The binder covers a stretch of strands and an intervening loop near the C-terminus of the target, a GCN5 N-acetyltransferase from Rhodobacterales. This surface mixes hydrophobic side chains with charged and polar ones. All structures and outcomes described here come from computation, not from experiment.

Target sequence: MDVRIRPLVRDDSAAVGRIFFLAVHEGTRTAYTAAERLAWAGETIDLASWATRVAQLQGRVAELNGEPVGVMTIDARGYIDLAFVLPSCAGRGIGARLLRACAARAADLGATALSAHASLVARPFFEAQGWHVEAQEIVERRGVPLRRFRMTGPLPTDR

Starting binder, a 75-residue minibinder: MTKEELKEEAKKLIKKFKEKGLTLIFPGNILDEDGKPRSARIVFGEDAEKDDELLNLMTKEALEVAVRVMKIALK

In silico complex, binder last:
């Protein structure tokens, strides 16, 4: 397996949109109904919206044999906005590698802790990385309540 | 339902959210000083006094969405 972690760039917006769309619609079927997945990710990929959003984000992309298969974003506060891996690539440690790279970047920018709003599917991943749930929230989207978890995690103390 | 009936229903549902330790977050409209709607990120379940204030400021349409969503979430 040839996995490479690289900086997220503006030209990745289509790949980010595709990874998000597949991760939600295919990768969360065990935890979310079809109506919930539609409310969250929509019926189609909105490329214009993703171009705008990705232009405002910093992070890392994971590539498998040159193909983008995962994305994680992080800001100077240590907040992770996007954290997704293609369902076909799940269970290969790609998420953990993305998190390590993002955490290192956040530490360089002066962050002292990491945070995110995790889905039902993402929560166990973050807990395995030593993160904690601070609050449980219901967020309305397109008339559908979606459960999420406000979580915090430590920066690695190892080098 | 009237706006006042929606407010009373919402208060009952918010109480159930608080008993379960849940926060509700949704986009919605509240009325400004001139009575005009403006967009807001509406948060319930953290502070009873704030919840009541937000209910008084919400438009009827925002209350309708909030009541519907809370009923679905509590099932």
């Amino acid at each position: 397996m040839d996995v490479r972690i690289r900086p997220l760039v503006r030209d990745d917006s289509a790949a980010v949109g595709r990874i998000f769309f597949l991760a939600v619609h295919e990768g969360t079927r065990t935890a979310y109904t079809a109506a919930e997945r539609l409310a969250w990710a929509g019926e189609t990929i909105d490329l214009a919206s993703w171009a705008t959003r990705v232009a405002q984000l910093q992070g890392r992309v994971a590539e498998l044999n040159g193909e983008p298969v995962g994305v994680m974003t992080i800001d100077a506060r240590g907040y992770i906005d996007l954290a997704f891996v293609l369902p076909s690539c799940a269970g290969r440690g790609i998420g953990a590698r993305l998190l390590r790279a993002c955490a290192a970047r956040a530490a360089d920018l002066g962050a002292t802790a990491l945070s995110a709003h995790a889905s039902l599917v993402a929560r166990p991943f973050f807990e395995a990385q030593g993160w904690h749930v601070e609050a449980q929230e219901i967020v309305e989207r397109r008339g559908v309540p979606l459960r999420r978890f406000r979580m915090t995690g430590p920066l690695p103390t190892d080098r | 339902m009237t706006k006042e009936e929606l407010k009373e229903e919402a208060k009952k549902l918010i109480k159930k959210f608080k008993e379960k330790g849940l926060t509700l977050i949704f986009p919605g409209n509240i009325l400004d000083e001139d009575g005009k709607p403006r967009s807001a990120r509406i948060v319930f379940g953290e502070d009873a006094e704030k919840d009541d204030e937000l209910l008084n400021l919400m438009t009827k349409e925002a209350l309708e969405v909030a009541v519907r969503v809370m009923k679905i979430a509590l099932k």

In the starting model, the binder's first strand pairs with a target strand through backbone hydrogen bonds, from binder T23 to target Q136 and I138 and from binder I25 to target I138 and E140. Binder F17, L24 and A73 gather around target I138, and the binder's third helix lies across target E140, G143 and P145. Each variant is made from the incumbent, the best design up to that point, and compared with it. All replacements are in the binder.

R41Y replaces an arginine in the second strand that lies close to the like charge of target R148. Against the incumbent, the variant loses on predicted affinity. The model no longer places the binder with confidence, so no contacts can be assigned to Y41. Removing a repulsion might be expected to help, and the contacts do not explain why it fails here. The starting design is kept.

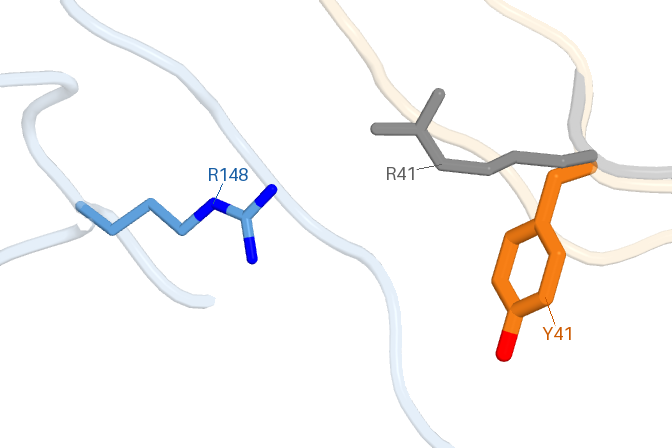
R41Y beside target R148, with the old side chain in gray, the new one in orange and target residues in blue. In every panel, a dashed line is a polar contact in that particular model; the text goes by what most predictions agree on, which may be fewer bonds.

F17Y adds a hydroxyl to a ring in the first helix that rests on target I138. When it is introduced, the modelled complex is about as tight as before. Y17 only grazes target I138, which suggests that an aromatic residue here can loosen that contact at little cost. F17 stays.

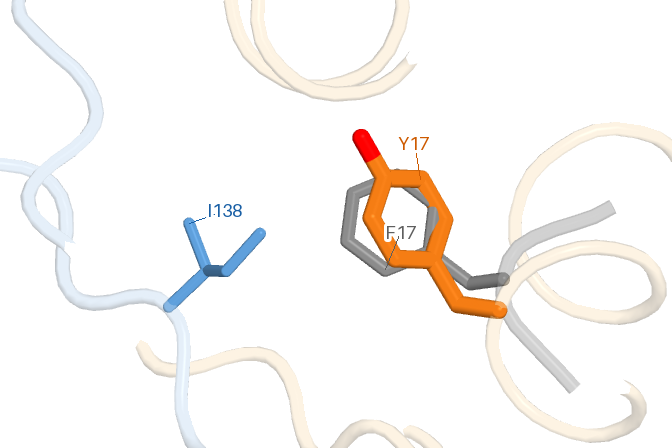
F17Y with target I138.

S39F puts a large aromatic group in the second strand, in place of a serine with no consistent target contact. As a result, predicted affinity is gained. F39 makes no consistent contact either, so the interface does not account for the gain. An indirect effect is possible, since phenylalanine generally suits a strand better than serine does. S39F is carried forward.

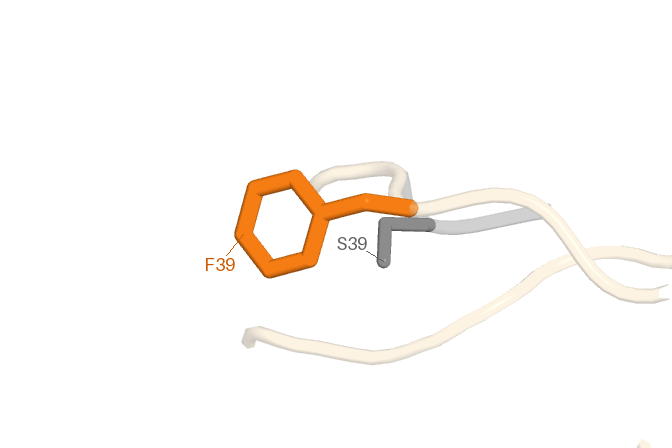
S39F, with no target residue near enough to be drawn.

L22I changes the loop residue just before the first strand, where leucine lies against target Q136. The variant beats the incumbent on predicted affinity by a wide margin. I22 packs against target Q136, E137 and I138, extending the contact along the paired strand. Isoleucine branches at the beta carbon, which probably favors an extended backbone and brings nonpolar bulk closer to target I138. This variant becomes the incumbent.

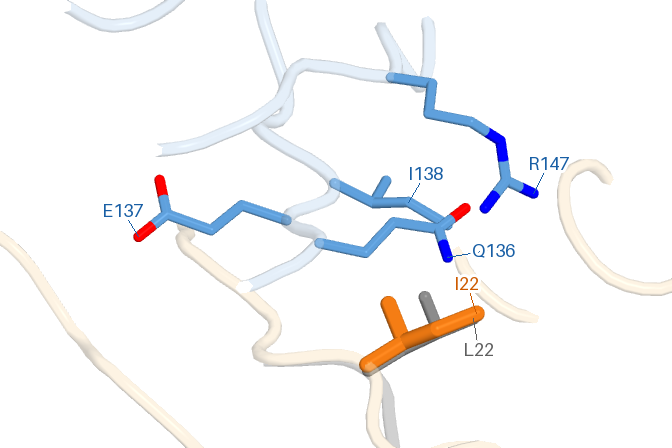
L22I with target Q136, E137, I138 and R147.

G21N, P27N and I72L are made together. Binder G21, in the loop, only brushes target Q136, while P27 in the first strand rests on target E140 and I72 in the third helix on target P145. With all three, the complex is predicted to be tighter. N21 remains marginal, L72 keeps the proline contact, and N27 forms a backbone hydrogen bond to target E140. Binder A73 also picks up the contact with target I138 seen in the starting model. Replacing proline frees a backbone NH and may extend the strand pairing, but no single replacement can be credited. All three are carried forward.

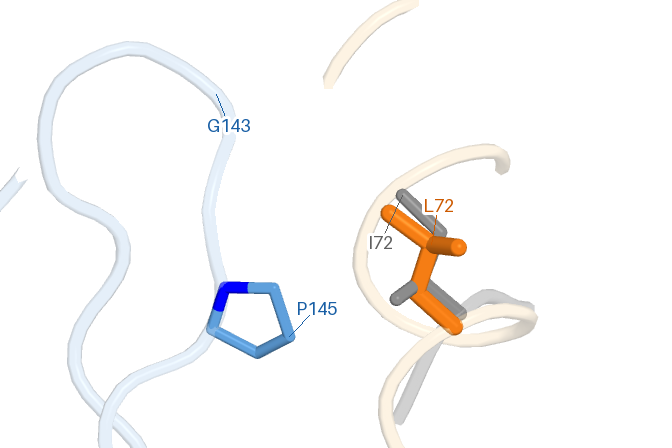
I72L with target G143 and P145.

The combination N21G, I22L and V65A restores two starting residues and shortens a valine in the third helix. In the incumbent, N21 grazes target Q136, I22 spans target Q136 to I138, and V65 lies against target E140. As a result of these replacements, much predicted affinity is lost. G21 stays peripheral, L22 reaches only target Q136, and A65 has no lasting contact. Undoing L22I probably contributes, given its effect alone, though the other shares cannot be separated. The incumbent stands.

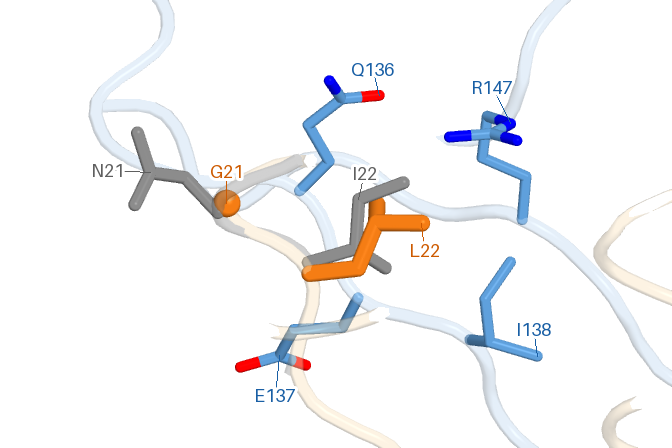
I22L and N21G with target Q136, E137, I138 and R147.

V69F enlarges a residue of the third helix that sits against target E140, G143 and P145. The variant loses to the incumbent on computed affinity. F69 touches target I138, V139, E140 and P145 but leaves G143, and target E140 loses both its hydrogen bond with binder N27 and its packing with binder V65. The ring appears too bulky for this space, making its own contacts at its neighbors' expense. V69 is retained.

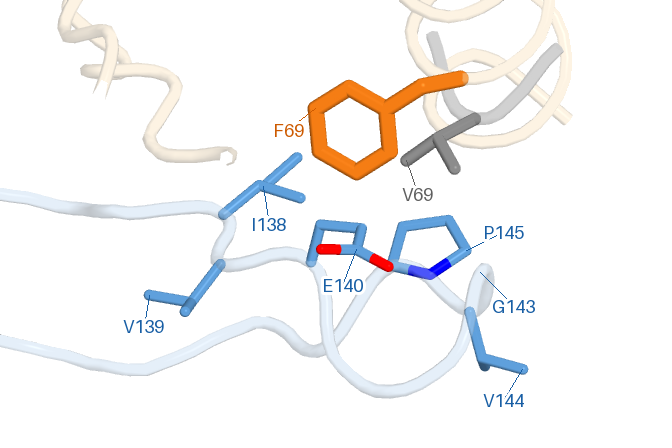
V69F with target I138, V139, E140, G143, V144 and P145.

I22T, N27H and A73G alter the isoleucine lying along target Q136 to I138, the asparagine bonded to target E140, and the alanine of the third helix that meets target I138 and P145. When they are introduced, the modelled complex is weaker. T22 keeps the same packing partners and adds a hydrogen bond to target Q136, and H27 keeps the backbone bond and adds a bond to target R141. G73, however, only skims target I138, P145 and R147, and binder I25 loses contact with target E137. The new polar bonds plausibly fail to repay the lost nonpolar packing, although the individual effects are unresolved. None is kept.

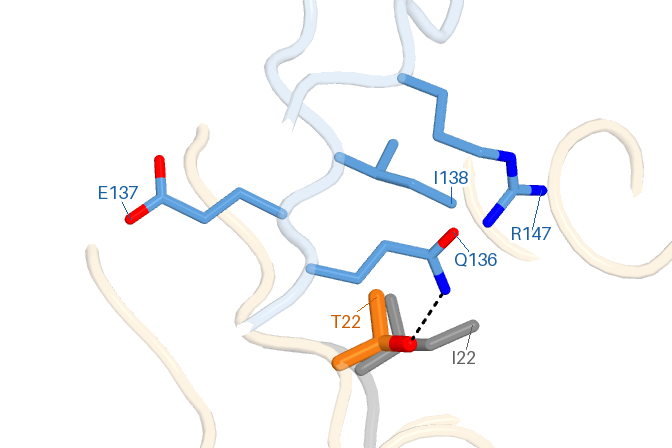
I22T with target Q136, E137, I138 and R147.

F17L exchanges the ring resting on target I138 for a smaller aliphatic side chain. The result is a large loss of predicted affinity. L17 has no persistent target contact, and the contacts of binder N27 and V65 with target E140 disappear as well. Because tyrosine is tolerated despite its faint contact, the ring may matter as much for supporting the binder's interface as for touching the target. F17 stays.

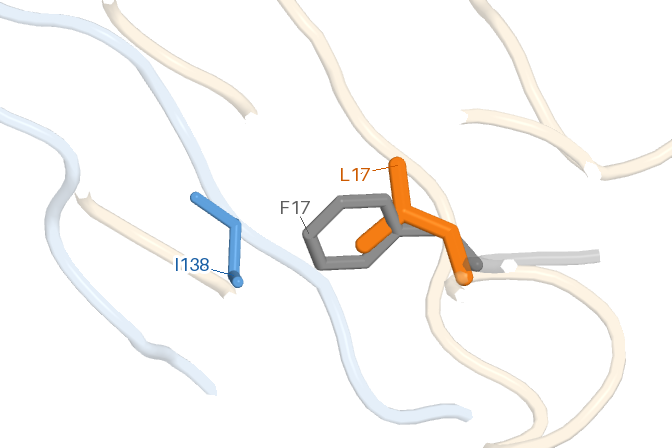
F17L with target I138.

L72E puts a negative charge where leucine lies on target P145. Against the incumbent, the variant roughly ties on predicted affinity. E72 still packs against the proline, and binder R68 gains a hydrogen bond to the backbone of target G143. The methylene groups of glutamate can probably supply the contact while its charge stays exposed. L72 is retained.

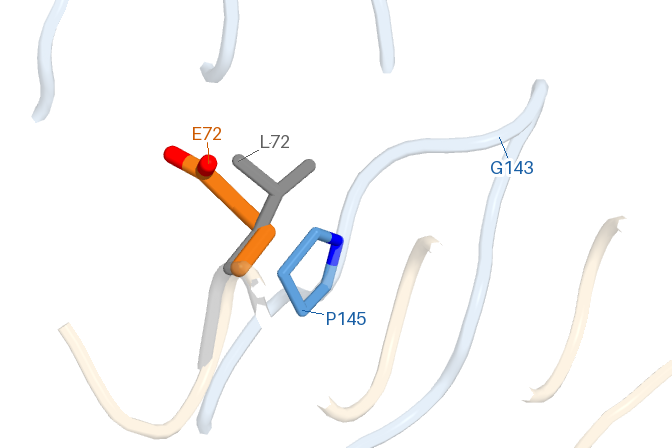
L72E with target G143 and P145.

I25L changes a first-strand residue that packs against target E137 and V139 and shares backbone bonds with target I138 and E140. With this replacement, the predicted strength of the complex is essentially no different. L25 preserves all of these interactions, although the bond from binder N27 to target E140 is lost. Either isomer seems able to cover this face of the strand, and the N27 bond appears dispensable in this setting. I25 stays.

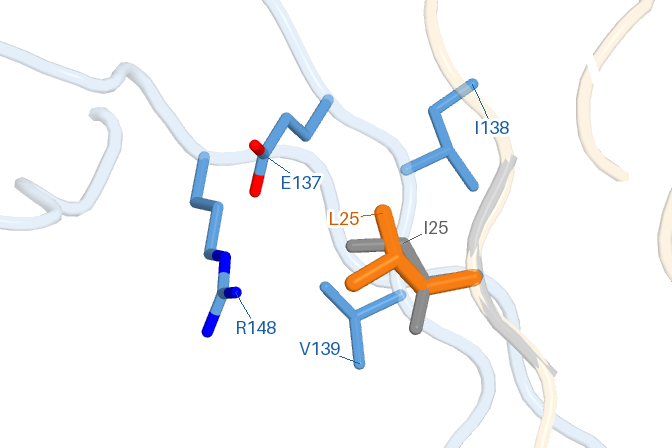
I25L with target E137, I138, V139 and R148.

L24E, N27S and A73S replace the first-strand leucine on target I138, the asparagine bonded to target E140, and the alanine against target I138 and P145. As a result, predicted affinity falls sharply. No reliable binding arrangement emerges, so new contacts cannot be described. Placing a charge and a hydroxyl beside hydrophobic target I138 is a plausible cause, but no replacement is tested alone. The incumbent stands.

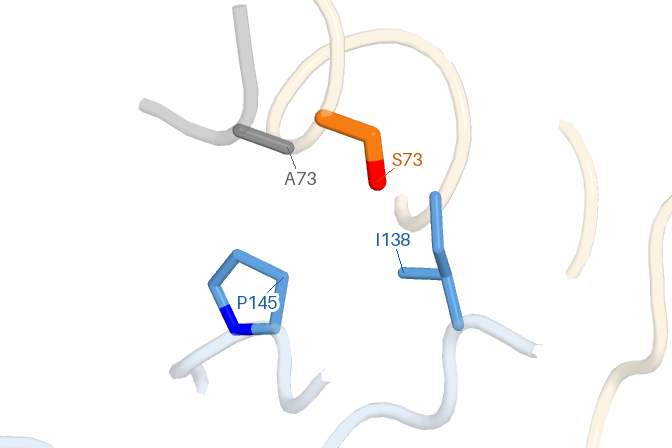
A73S with target I138 and P145.

V69K introduces a long, positive side chain where valine touches target E140, G143 and P145. The variant loses heavily to the incumbent on computed affinity. K69 packs against target E140 and forms a salt bridge with it, but gives up target G143 and P145. Binder N27 gains packing on target E140 while V65 loses it. Taken with V69F, this suggests that the site needs a compact nonpolar residue and that an exposed ion pair is a poor substitute. V69 is kept.

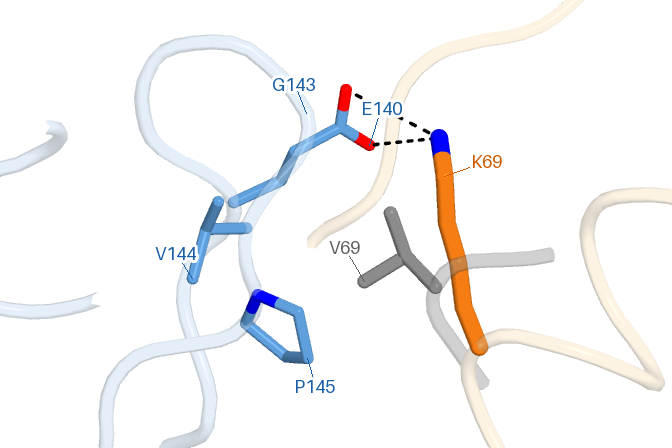
V69K with target E140, G143, V144 and P145.

I22Y places an aromatic ring where isoleucine runs along target Q136, E137 and I138. When it is introduced, the complex is predicted to be much weaker. Y22 touches target Q136 and I138 and hydrogen bonds to target R147, but its contact with target E137 is gone, as is the bond from binder N27 to target E140. Like leucine, tyrosine lacks the beta branch and probably fits the strand less closely. I22 stays.

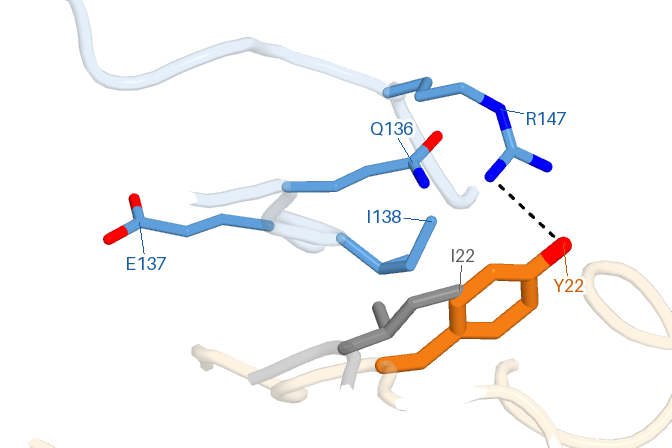
I22Y with target Q136, E137, I138 and R147.

T23V swaps a hydroxyl for a methyl on the first-strand residue that pairs with target Q136 and I138. Predicted affinity is neither clearly gained nor lost. V23 keeps the backbone bonds, and binder E46 forms a salt bridge with target R150 without evident net benefit. This position probably works through its main chain, which either beta-branched residue can present. T23 is retained.

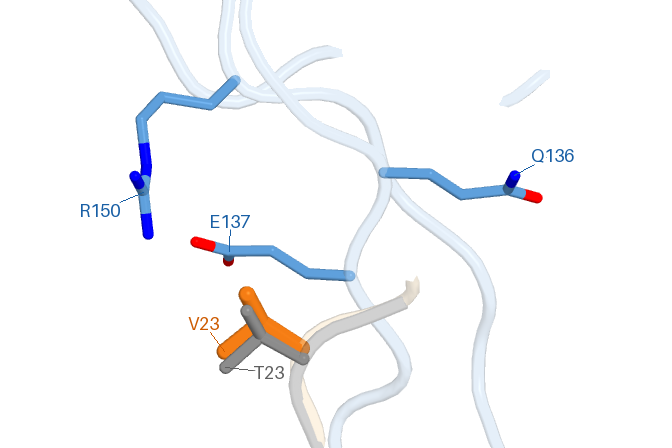
T23V with target Q136, E137 and R150.

F17W, V65L and L72K change the residues that rest on target I138, E140 and P145, respectively. Against the incumbent, the variant loses on predicted affinity. Each new side chain packs against the same partner as its predecessor, so the contacts do not explain the loss. Added bulk or the new charge may be responsible, but the three effects cannot be separated. None is carried forward.

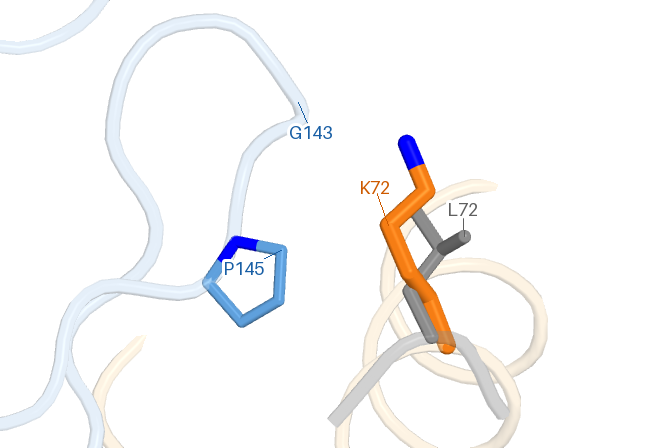
L72K with target G143 and P145.

The best design overall carries G21N, L22I, P27N, S39F and I72L. Its predicted affinity is far better than that of the starting design, and its interface is modelled with confidence.

Final binder: MTKEELKEEAKKLIKKFKEKNITLIFNGNILDEDGKPRFARIVFGEDAEKDDELLNLMTKEALEVAVRVMKLALK

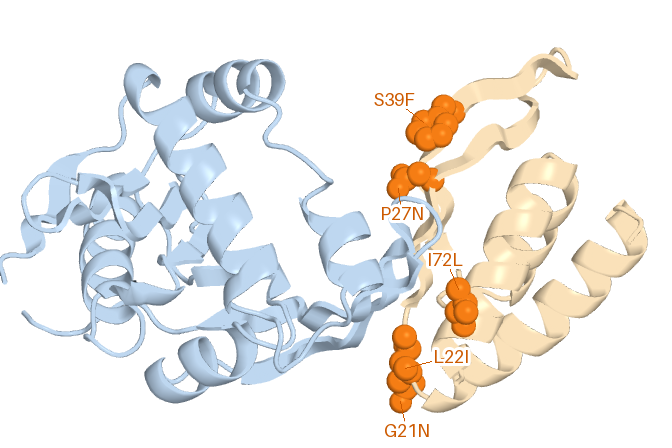
The whole final complex, with the target in pale blue, the binder in pale orange and side chains that differ from the start as orange spheres.

For this target, the predictions favor a binder strand paired with target Q136 to E140 through the backbone of positions 23 and 25, with nonpolar packing around target I138 and P145. Among binder positions, 22 does best with isoleucine, 17 with phenylalanine or tyrosine, and 69 with a compact valine. L24, V65 and A73 complete the packing and are best left in place, although their replacements are tested only in combination. There is more latitude at 23 (threonine or valine), 25 (isoleucine or leucine) and 72 (leucine or glutamate). Phenylalanine at 39 and arginine at 41 are favored for reasons the contacts do not reveal, and N21, N27 and L72 are supported as a group. The predictions argue against leucine at 17, leucine or tyrosine at 22, bulk or positive charge at 69, and trading close nonpolar packing for an extra hydrogen bond or salt bridge.